The target was Zgc:110339, from Clupeocephala.

Target sequence: MKFAVMSADVDNEQSVSSALQEVASIVGNEGLNCLINNAAIGNTTDLNTVTPEAMMKSFQVNTVAPLFVTKAFLPLLQTAAARSSGMGIHRAAVINVSSILGSITHNWAEGANFKSYAYRTSKAALNMVTRCLAADLGSDGILCMSLPRLGPDRHGGPL

Starting minibinder sequence: MSDTLRATVEVIRDGDRVEVRIEYPDGEEVVPLEDVPDDDLSPESVVFAFVFLVAVNLGVGVDDEVEVERVSENRFVITIRRR

Backbone model:
Amino acid sequence: MKFAVMSADVDNEQSVSSALQEVASIVGNEGLNCLINNAAIGNTTDLNTVTPEAMMKSFQVNTVAPLFVTKAFLPLLQTAAARSSGMGIHRAAVINVSSILGSITHNWAEGANFKSYAYRTSKAALNMVTRCLAADLGSDGILCMSLPRLGPDRHGGPL
Amino acid sequence: MSDTLRATVEVIRDGDRVEVRIEYPDGEEVVPLEDVPDDDLSPESVVFAFVFLVAVNLGVGVDDEVEVERVSENRFVITIRRR
Repeated sequence: MKFAVMSADVDNEQSVSSALQEVASIVGNEGLNCLINNAAIGNTTDLNTVTPEAMMKSFQVNTVAPLFVTKAFLPLLQTAAARSSGMGIHRAAVINVSSILGSITHNWAEGANFKSYAYRTSKAALNMVTRCLAADLGSDGILCMSLPRLGPDRHGGPL
Repeated sequence: MSDTLRATVEVIRDGDRVEVRIEYPDGEEVVPLEDVPDDDLSPESVVFAFVFLVAVNLGVGVDDEVEVERVSENRFVITIRRR
């Protein structure tokens, strides 16, 4: 079974609109089977070093952009989800690359050893965005999930 | 084929532990299910979502040919044919 899969690395409205137009022309009436929100900034901002600016920037990139990229691509995801060619019950997906560091439950004992207010809170917020999307889009056949980042990039691209 | 990339995503149960095993052409990665930030999803949904993430990690673009084959209940093979 063939799928159209996209990784988004845009964090502004102009870039999203341009990407949407290009992707729509490529996928056509088949729609987009998977959107991966993979853009992120990381930092080590403990209580002594965190700033409001680091918090705001982390939320802009790690939380806000994934939601609004998802909103922009939603029609293409719904088109793919409406076709009956998925794997099992899922016909389209939104994958937000997040981190266990955003888990409230795991932020205890050894799990709290990595101190980063900006990163951890922005990923916790992303996990909540993902849950809200799952609640809203599940009946459309769109799987919404947060996953941890995988290891080093393994593509054999032309670079 | 030299223009074809393949990867395998599989759920592995080892006692009470559940892991996602990813086999790349050049190595492997094992992700414990407890590392998944979302705490309300079935293992089957997690494996399916990992298939897409693995494809992107292999460098897939939207105009590439991506095929996903479910070879067993918990095992998927991803094949990418670059243009």

All structures described here were predicted, and the effect of each sequence change was likewise inferred by computation rather than measured.

## Asp39Asn and Glu65Lys

The first candidate replaced binder loop residue Asp39, which formed a salt bridge with target Arg131, and strand 4 residue Glu65, which grazed target Lys2. It ranked lower than the starting design, which remained the reference. The binder shifted, and neither new residue kept a steady contact. Removing acidic groups near basic target residues was a plausible cause.

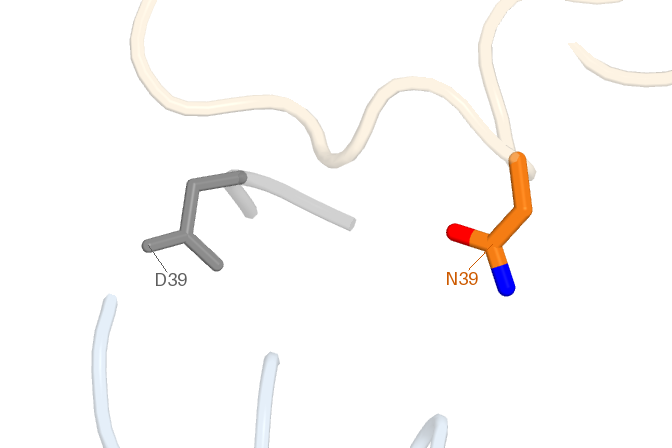
Asp39Asn, with the old binder overlaid on the new pose; old side chains are gray, new ones orange and target residues blue, though none is close enough to appear here. The close-ups each come from a single predicted structure, whose polar contacts are dashed; a bond that most other predictions lack is treated as absent in the text.

## Phe52Ile and Arg70Leu

Phe52, in the binder's first helix, packed against target Phe3, Val5, Cys34 and Ala93, while Arg70 in strand 4 only brushed Met87. Their replacement was computed to be strongly unfavorable. No reliable pose emerged, so the loss could not be traced to particular contacts.

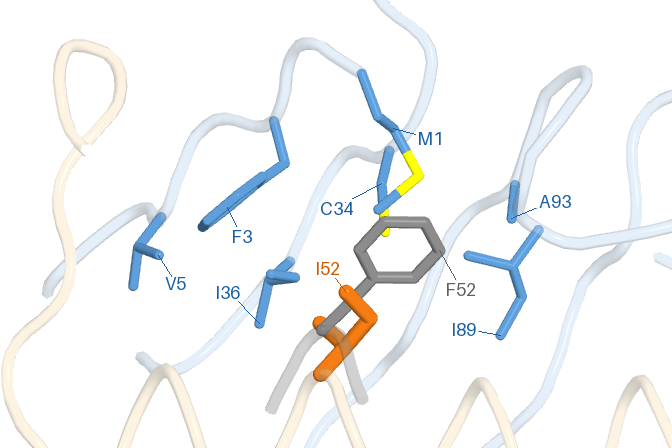
Phe52Ile among target residues including Phe3, Val5, Cys34 and Ala93.

## Glu29Arg and Phe52Tyr

A second replacement of Phe52 accompanied one in binder strand 3, where Glu29 lay against target Leu150, hydrogen-bonded to the Gly151 backbone and paired with Arg154. The candidate ranked lower. In a shifted pose, Tyr52 still packed extensively, but Arg29 made only glancing contacts. Repulsion from Arg154 may have contributed, as may a hydroxyl placed in nonpolar surroundings.

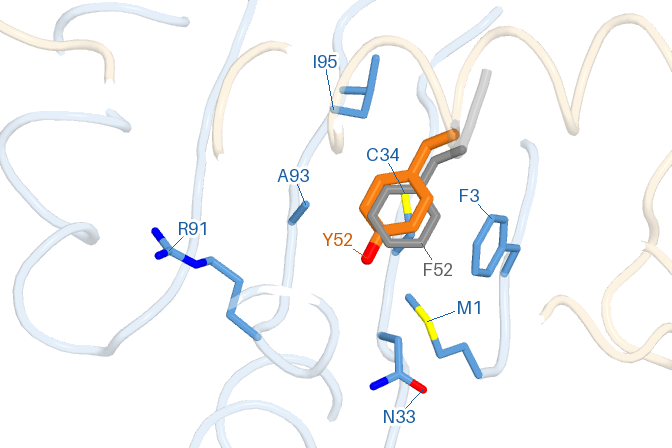
Phe52Tyr with target Met1, Phe3, Cys34, Ala93 and Ile95.

## Glu29Asp and Val36Ala

Here the binder's Glu29 was shortened, as was loop residue Val36, which rested on target Leu147. The result was markedly unfavorable. The pose moved, and Asp29 kept the Arg154 salt bridge but lost Leu150 and Gly151, while Ala36 left Leu147. Charge alone was apparently insufficient when both side chains lost reach.

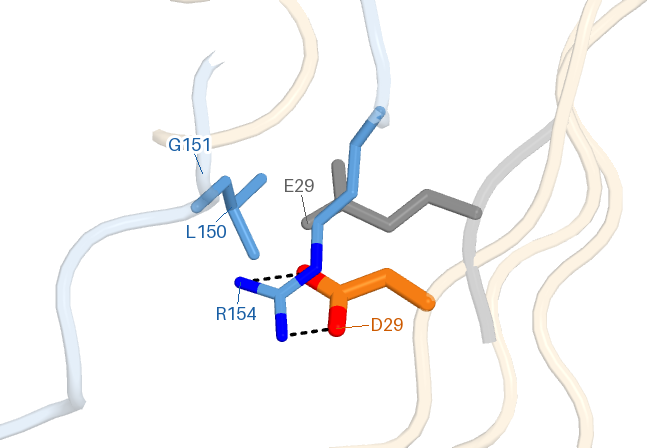
Glu29Asp beside target Leu150, Gly151 and Arg154.

## Asp26Glu and Leu41Phe

Two binder loop residues were enlarged: Asp26, marginally in contact with target Arg154, and Leu41, packed against Met145. This candidate ranked below the reference. Neither new side chain held a steady contact, and binder Asp38 lost its salt bridge to Arg131. The rigid ring may have fitted poorly where leucine had lain.

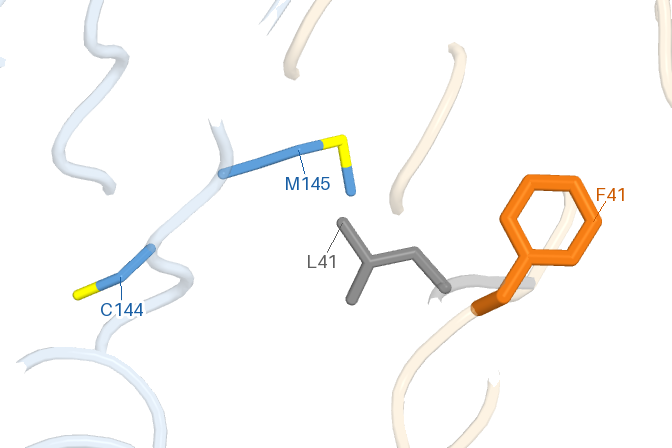
Leu41Phe near target Cys144 and Met145.

## Ser45Ala and Val46Ile

In binder helix 1, Ser45 hydrogen-bonded to target His90 and Val46 packed against Met145. Replacing both was computed to be unfavorable. Alanine lacked the bonding hydroxyl, Ile46 found no stable partner, and the displaced binder lost its Glu29 salt bridge to Arg154. Added hydrophobicity did not appear to compensate.

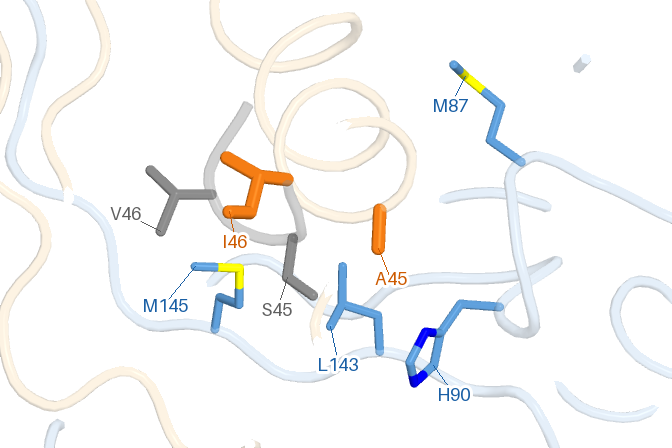
Ser45Ala and Val46Ile with target Met87, His90, Leu143 and Met145.

## Asp40Glu and Phe48Glu

Binder loop residue Asp40 lightly touched target Arg131, and Phe48 in helix 1 lay against Met87 and His90. With glutamate at both positions, the candidate ranked far lower. The pose changed, Glu40 remained peripheral, and Glu48 packed against Ile89 instead. A carboxylate was probably a poor substitute for a ring on this partly nonpolar surface.

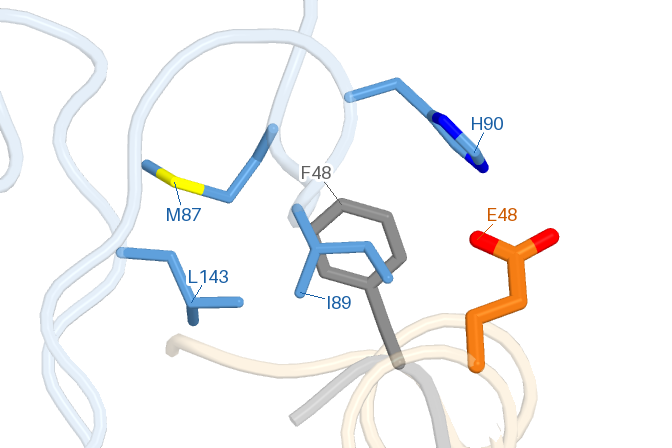
Phe48Glu with target Met87, Ile89, His90 and Leu143.

## Asp63Ile

This single replacement concerned a binder loop residue that had only slight contact with target Ile26. It proved unfavorable in the computation. Ile63 merely grazed Val5, and the salt bridge from binder Asp39 to Arg131 disappeared. The branched hydrophobic side chain seemed to find no useful packing.

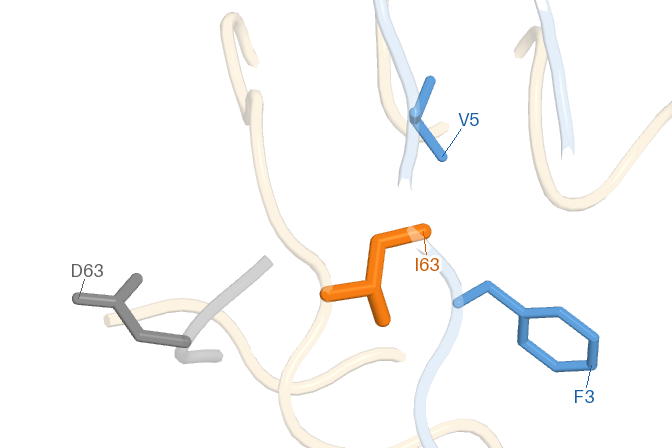
Asp63Ile near target Phe3 and Val5, with the old binder overlaid on the new pose.

## Glu28Leu and Gly61Phe

Glu28 in binder strand 3 had no steady partner, and loop residue Gly61 just reached target Val5. The doubly replaced candidate fell far below the reference. Leu28 made no lasting contact, Phe61 only skimmed Phe3, and salt bridges to Arg154 and Arg131 were lost. The local contacts did not explain so large a drop.

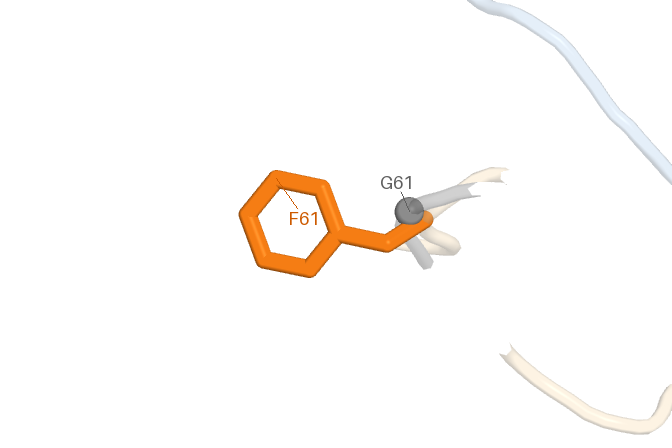
Gly61Phe, with no target residue close enough to be drawn.

## Asp63Lys

Binder Asp63, at the edge of target Ile26, was next replaced with lysine. This was computed to be favorable, and the candidate became the reference. Lys63 packed against Ile26, and binder Phe48 gained Ala93, although Asp39 again lost its salt bridge. Lysine's long, flexible chain could plausibly reach a surface that isoleucine had missed while leaving its charge in solvent.

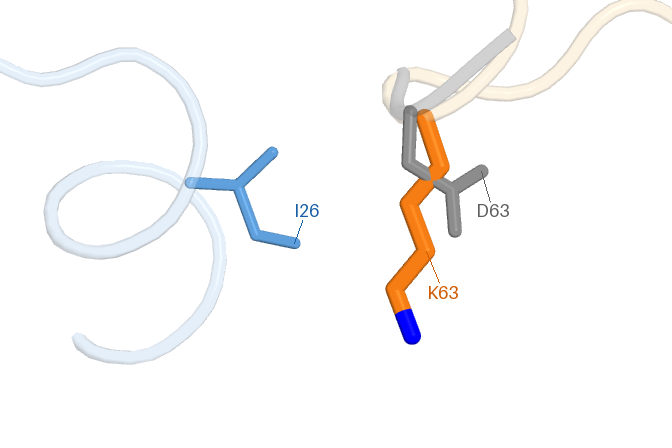
Asp63Lys beside target Ile26.

## Phe52Ala and Gly61Arg

On the Lys63 reference, the binder's helical Phe52 contacted target Phe3, Val5 and Cys34, and Gly61 still grazed Val5. The candidate with both replaced ranked higher and was carried forward. Ala52 retained only Cys34, Arg61 remained marginal, and Asp39 took over the Arg131 salt bridge from binder Asp38. A small residue may have let the helix settle better than Phe, Ile or Tyr did, but no candidate isolated position 52.

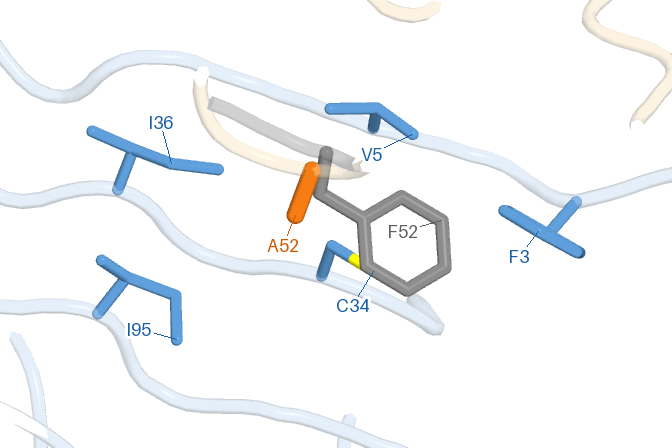
Phe52Ala with target Phe3, Val5, Cys34, Ile36 and Ile95.

## Phe48Lys

By now, Phe48 of the binder helix packed against target Phe3, Cys34, His90, Ala92, Ala93 and Leu143. Lysine in its place ranked lower. It gave up that whole patch and only brushed Ile89. Together with the glutamate candidate, this suggested that the site favored a large nonpolar group over either charge.

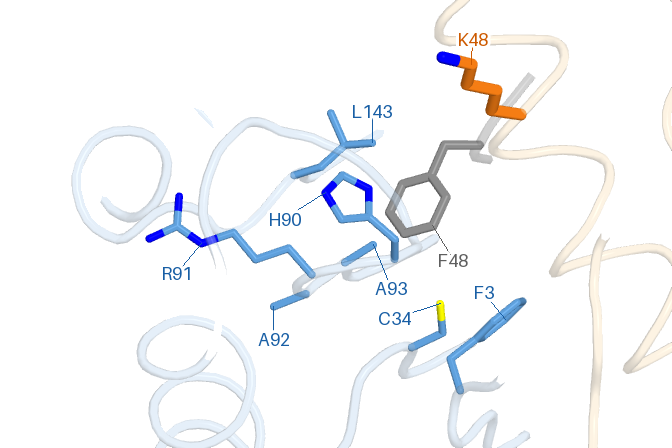
Phe48Lys with target Phe3, Cys34, His90, Ala92, Ala93 and Leu143.

## Val68Ala

Val68, in binder strand 4, formed a backbone hydrogen bond with target Met1 and packed against Phe3. Its truncation was computed to be unfavorable. Ala68 preserved both interactions, although binder Pro37 and Asp38 lost contacts elsewhere. Thinner packing or alanine's weaker strand preference might have been responsible.

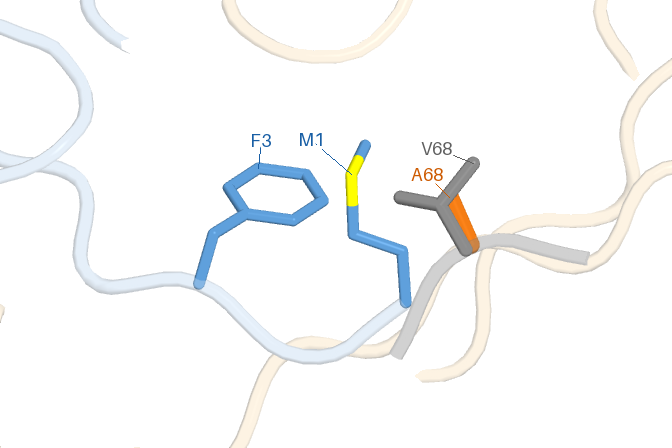
Val68Ala beside target Met1 and Phe3.

## Pro25Glu and Val56Leu

Binder loop residue Pro25 had no stable target contact, whereas Val56 in helix 1 touched Ser7 and Ile36. The candidate ranked about level with the reference and was not retained. Glu25 stayed unengaged, while Leu56 packed against Val5, Ile36 and Asn38. Contacts gained along the helix may have been offset by those lost at binder Pro37 and Asp38.

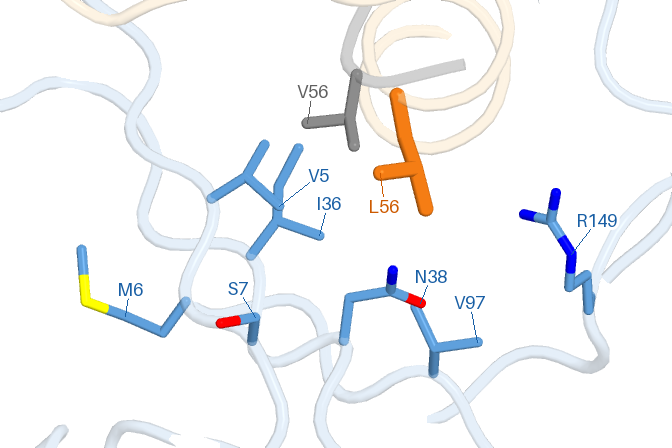
Val56Leu with target residues including Val5, Ser7, Ile36 and Asn38.

## Pro37Asn and Glu65Gln

The binder's loop residue Pro37 lay against target Ser98, Ser99 and Ser146 to Pro148, and Glu65 now formed a salt bridge with Lys2. Replacing them was computed to be highly unfavorable. The binder shifted, Asn37 kept only Ser146, hydrogen-bonding to its backbone, and Gln65 disengaged. Loss of proline's rigidity and of the charge pair could both have mattered.

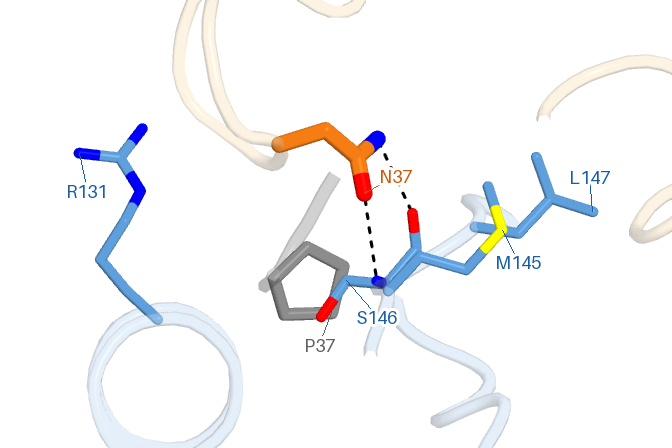
Pro37Asn with target Arg131, Met145, Ser146 and Leu147, the old binder overlaid on the new pose.

## Val56Leu and Leu58Phe

The replacement of binder Val56, which touched target Ser7 and Ile36, was repeated alongside that of Leu58, a helix 1 residue without a steady partner. This candidate ranked higher and became the reference. Leu56 again reached Val5, Ile36 and Asn38, while Phe58 made no steady contact. In a shifted pose, binder Asp35 hydrogen-bonded to Ser103 and Asp40 paired with Arg131. Since Leu56 had brought no net gain alongside Glu25, Phe58 may have helped indirectly, although neither was tested alone.

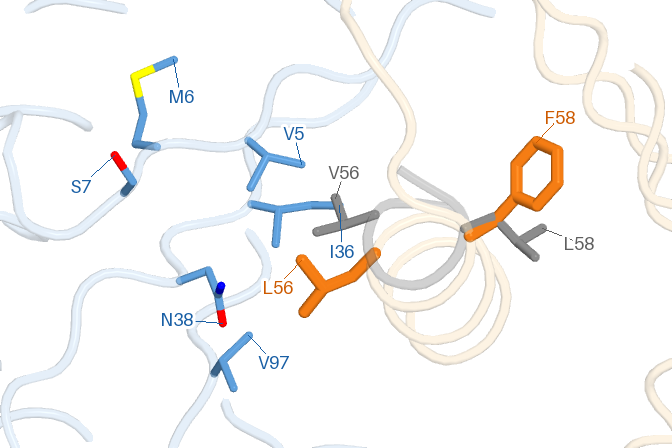
Val56Leu and Leu58Phe with target residues including Val5, Ile36 and Asn38.

## The resulting design

The best design carried Phe52Ala, Val56Leu, Leu58Phe, Gly61Arg and Asp63Lys. It ranked far higher than the start, and its interface was predicted with confidence.

Final sequence: MSDTLRATVEVIRDGDRVEVRIEYPDGEEVVPLEDVPDDDLSPESVVFAFVALVALNFGVRVKDEVEVERVSENRFVITIRRR

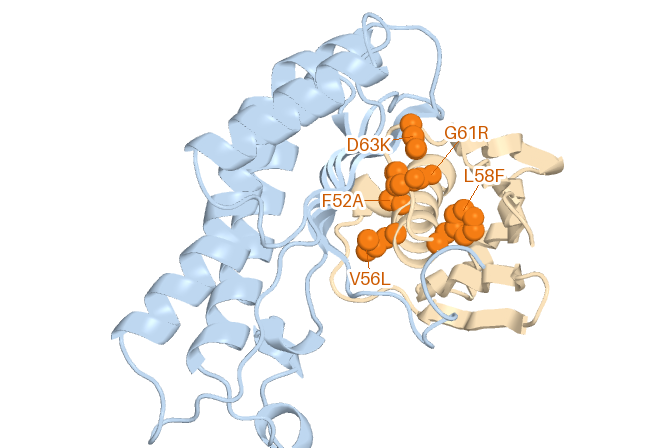
The final complex, with the target pale blue, the binder pale orange and the side chains that differ from the start shown as orange spheres.

The predictions favored a binder helix with a mostly nonpolar face laid across the target's strands. Phe48 covered the patch around Cys34, Ala93 and Leu143, a small Ala52 sat against Ile36 and Ile95, and Leu56 reached Val5 and Asn38. Binder Phe50 and Leu53 covered Leu147 and Leu150. Alongside the helix, binder Val62 and Val66 made backbone hydrogen bonds to the target's first strand, valine was preferred to alanine at 68, and lysine to aspartate or isoleucine at 63.

Around this core, the predictions favored acidic binder residues facing target Lys2, Arg131 and Arg154, supplied in the end by Glu65, Asp40 and Asp26. They also supported keeping Pro37, and Glu29 against target Leu150 and Gly151. They disfavored charge at binder position 48, removal of acidic partners, and hydrophobic additions at the rim that found nothing to pack against. Because most replacements came in pairs, the evidence for individual residues was firmest at positions 48, 63 and 68.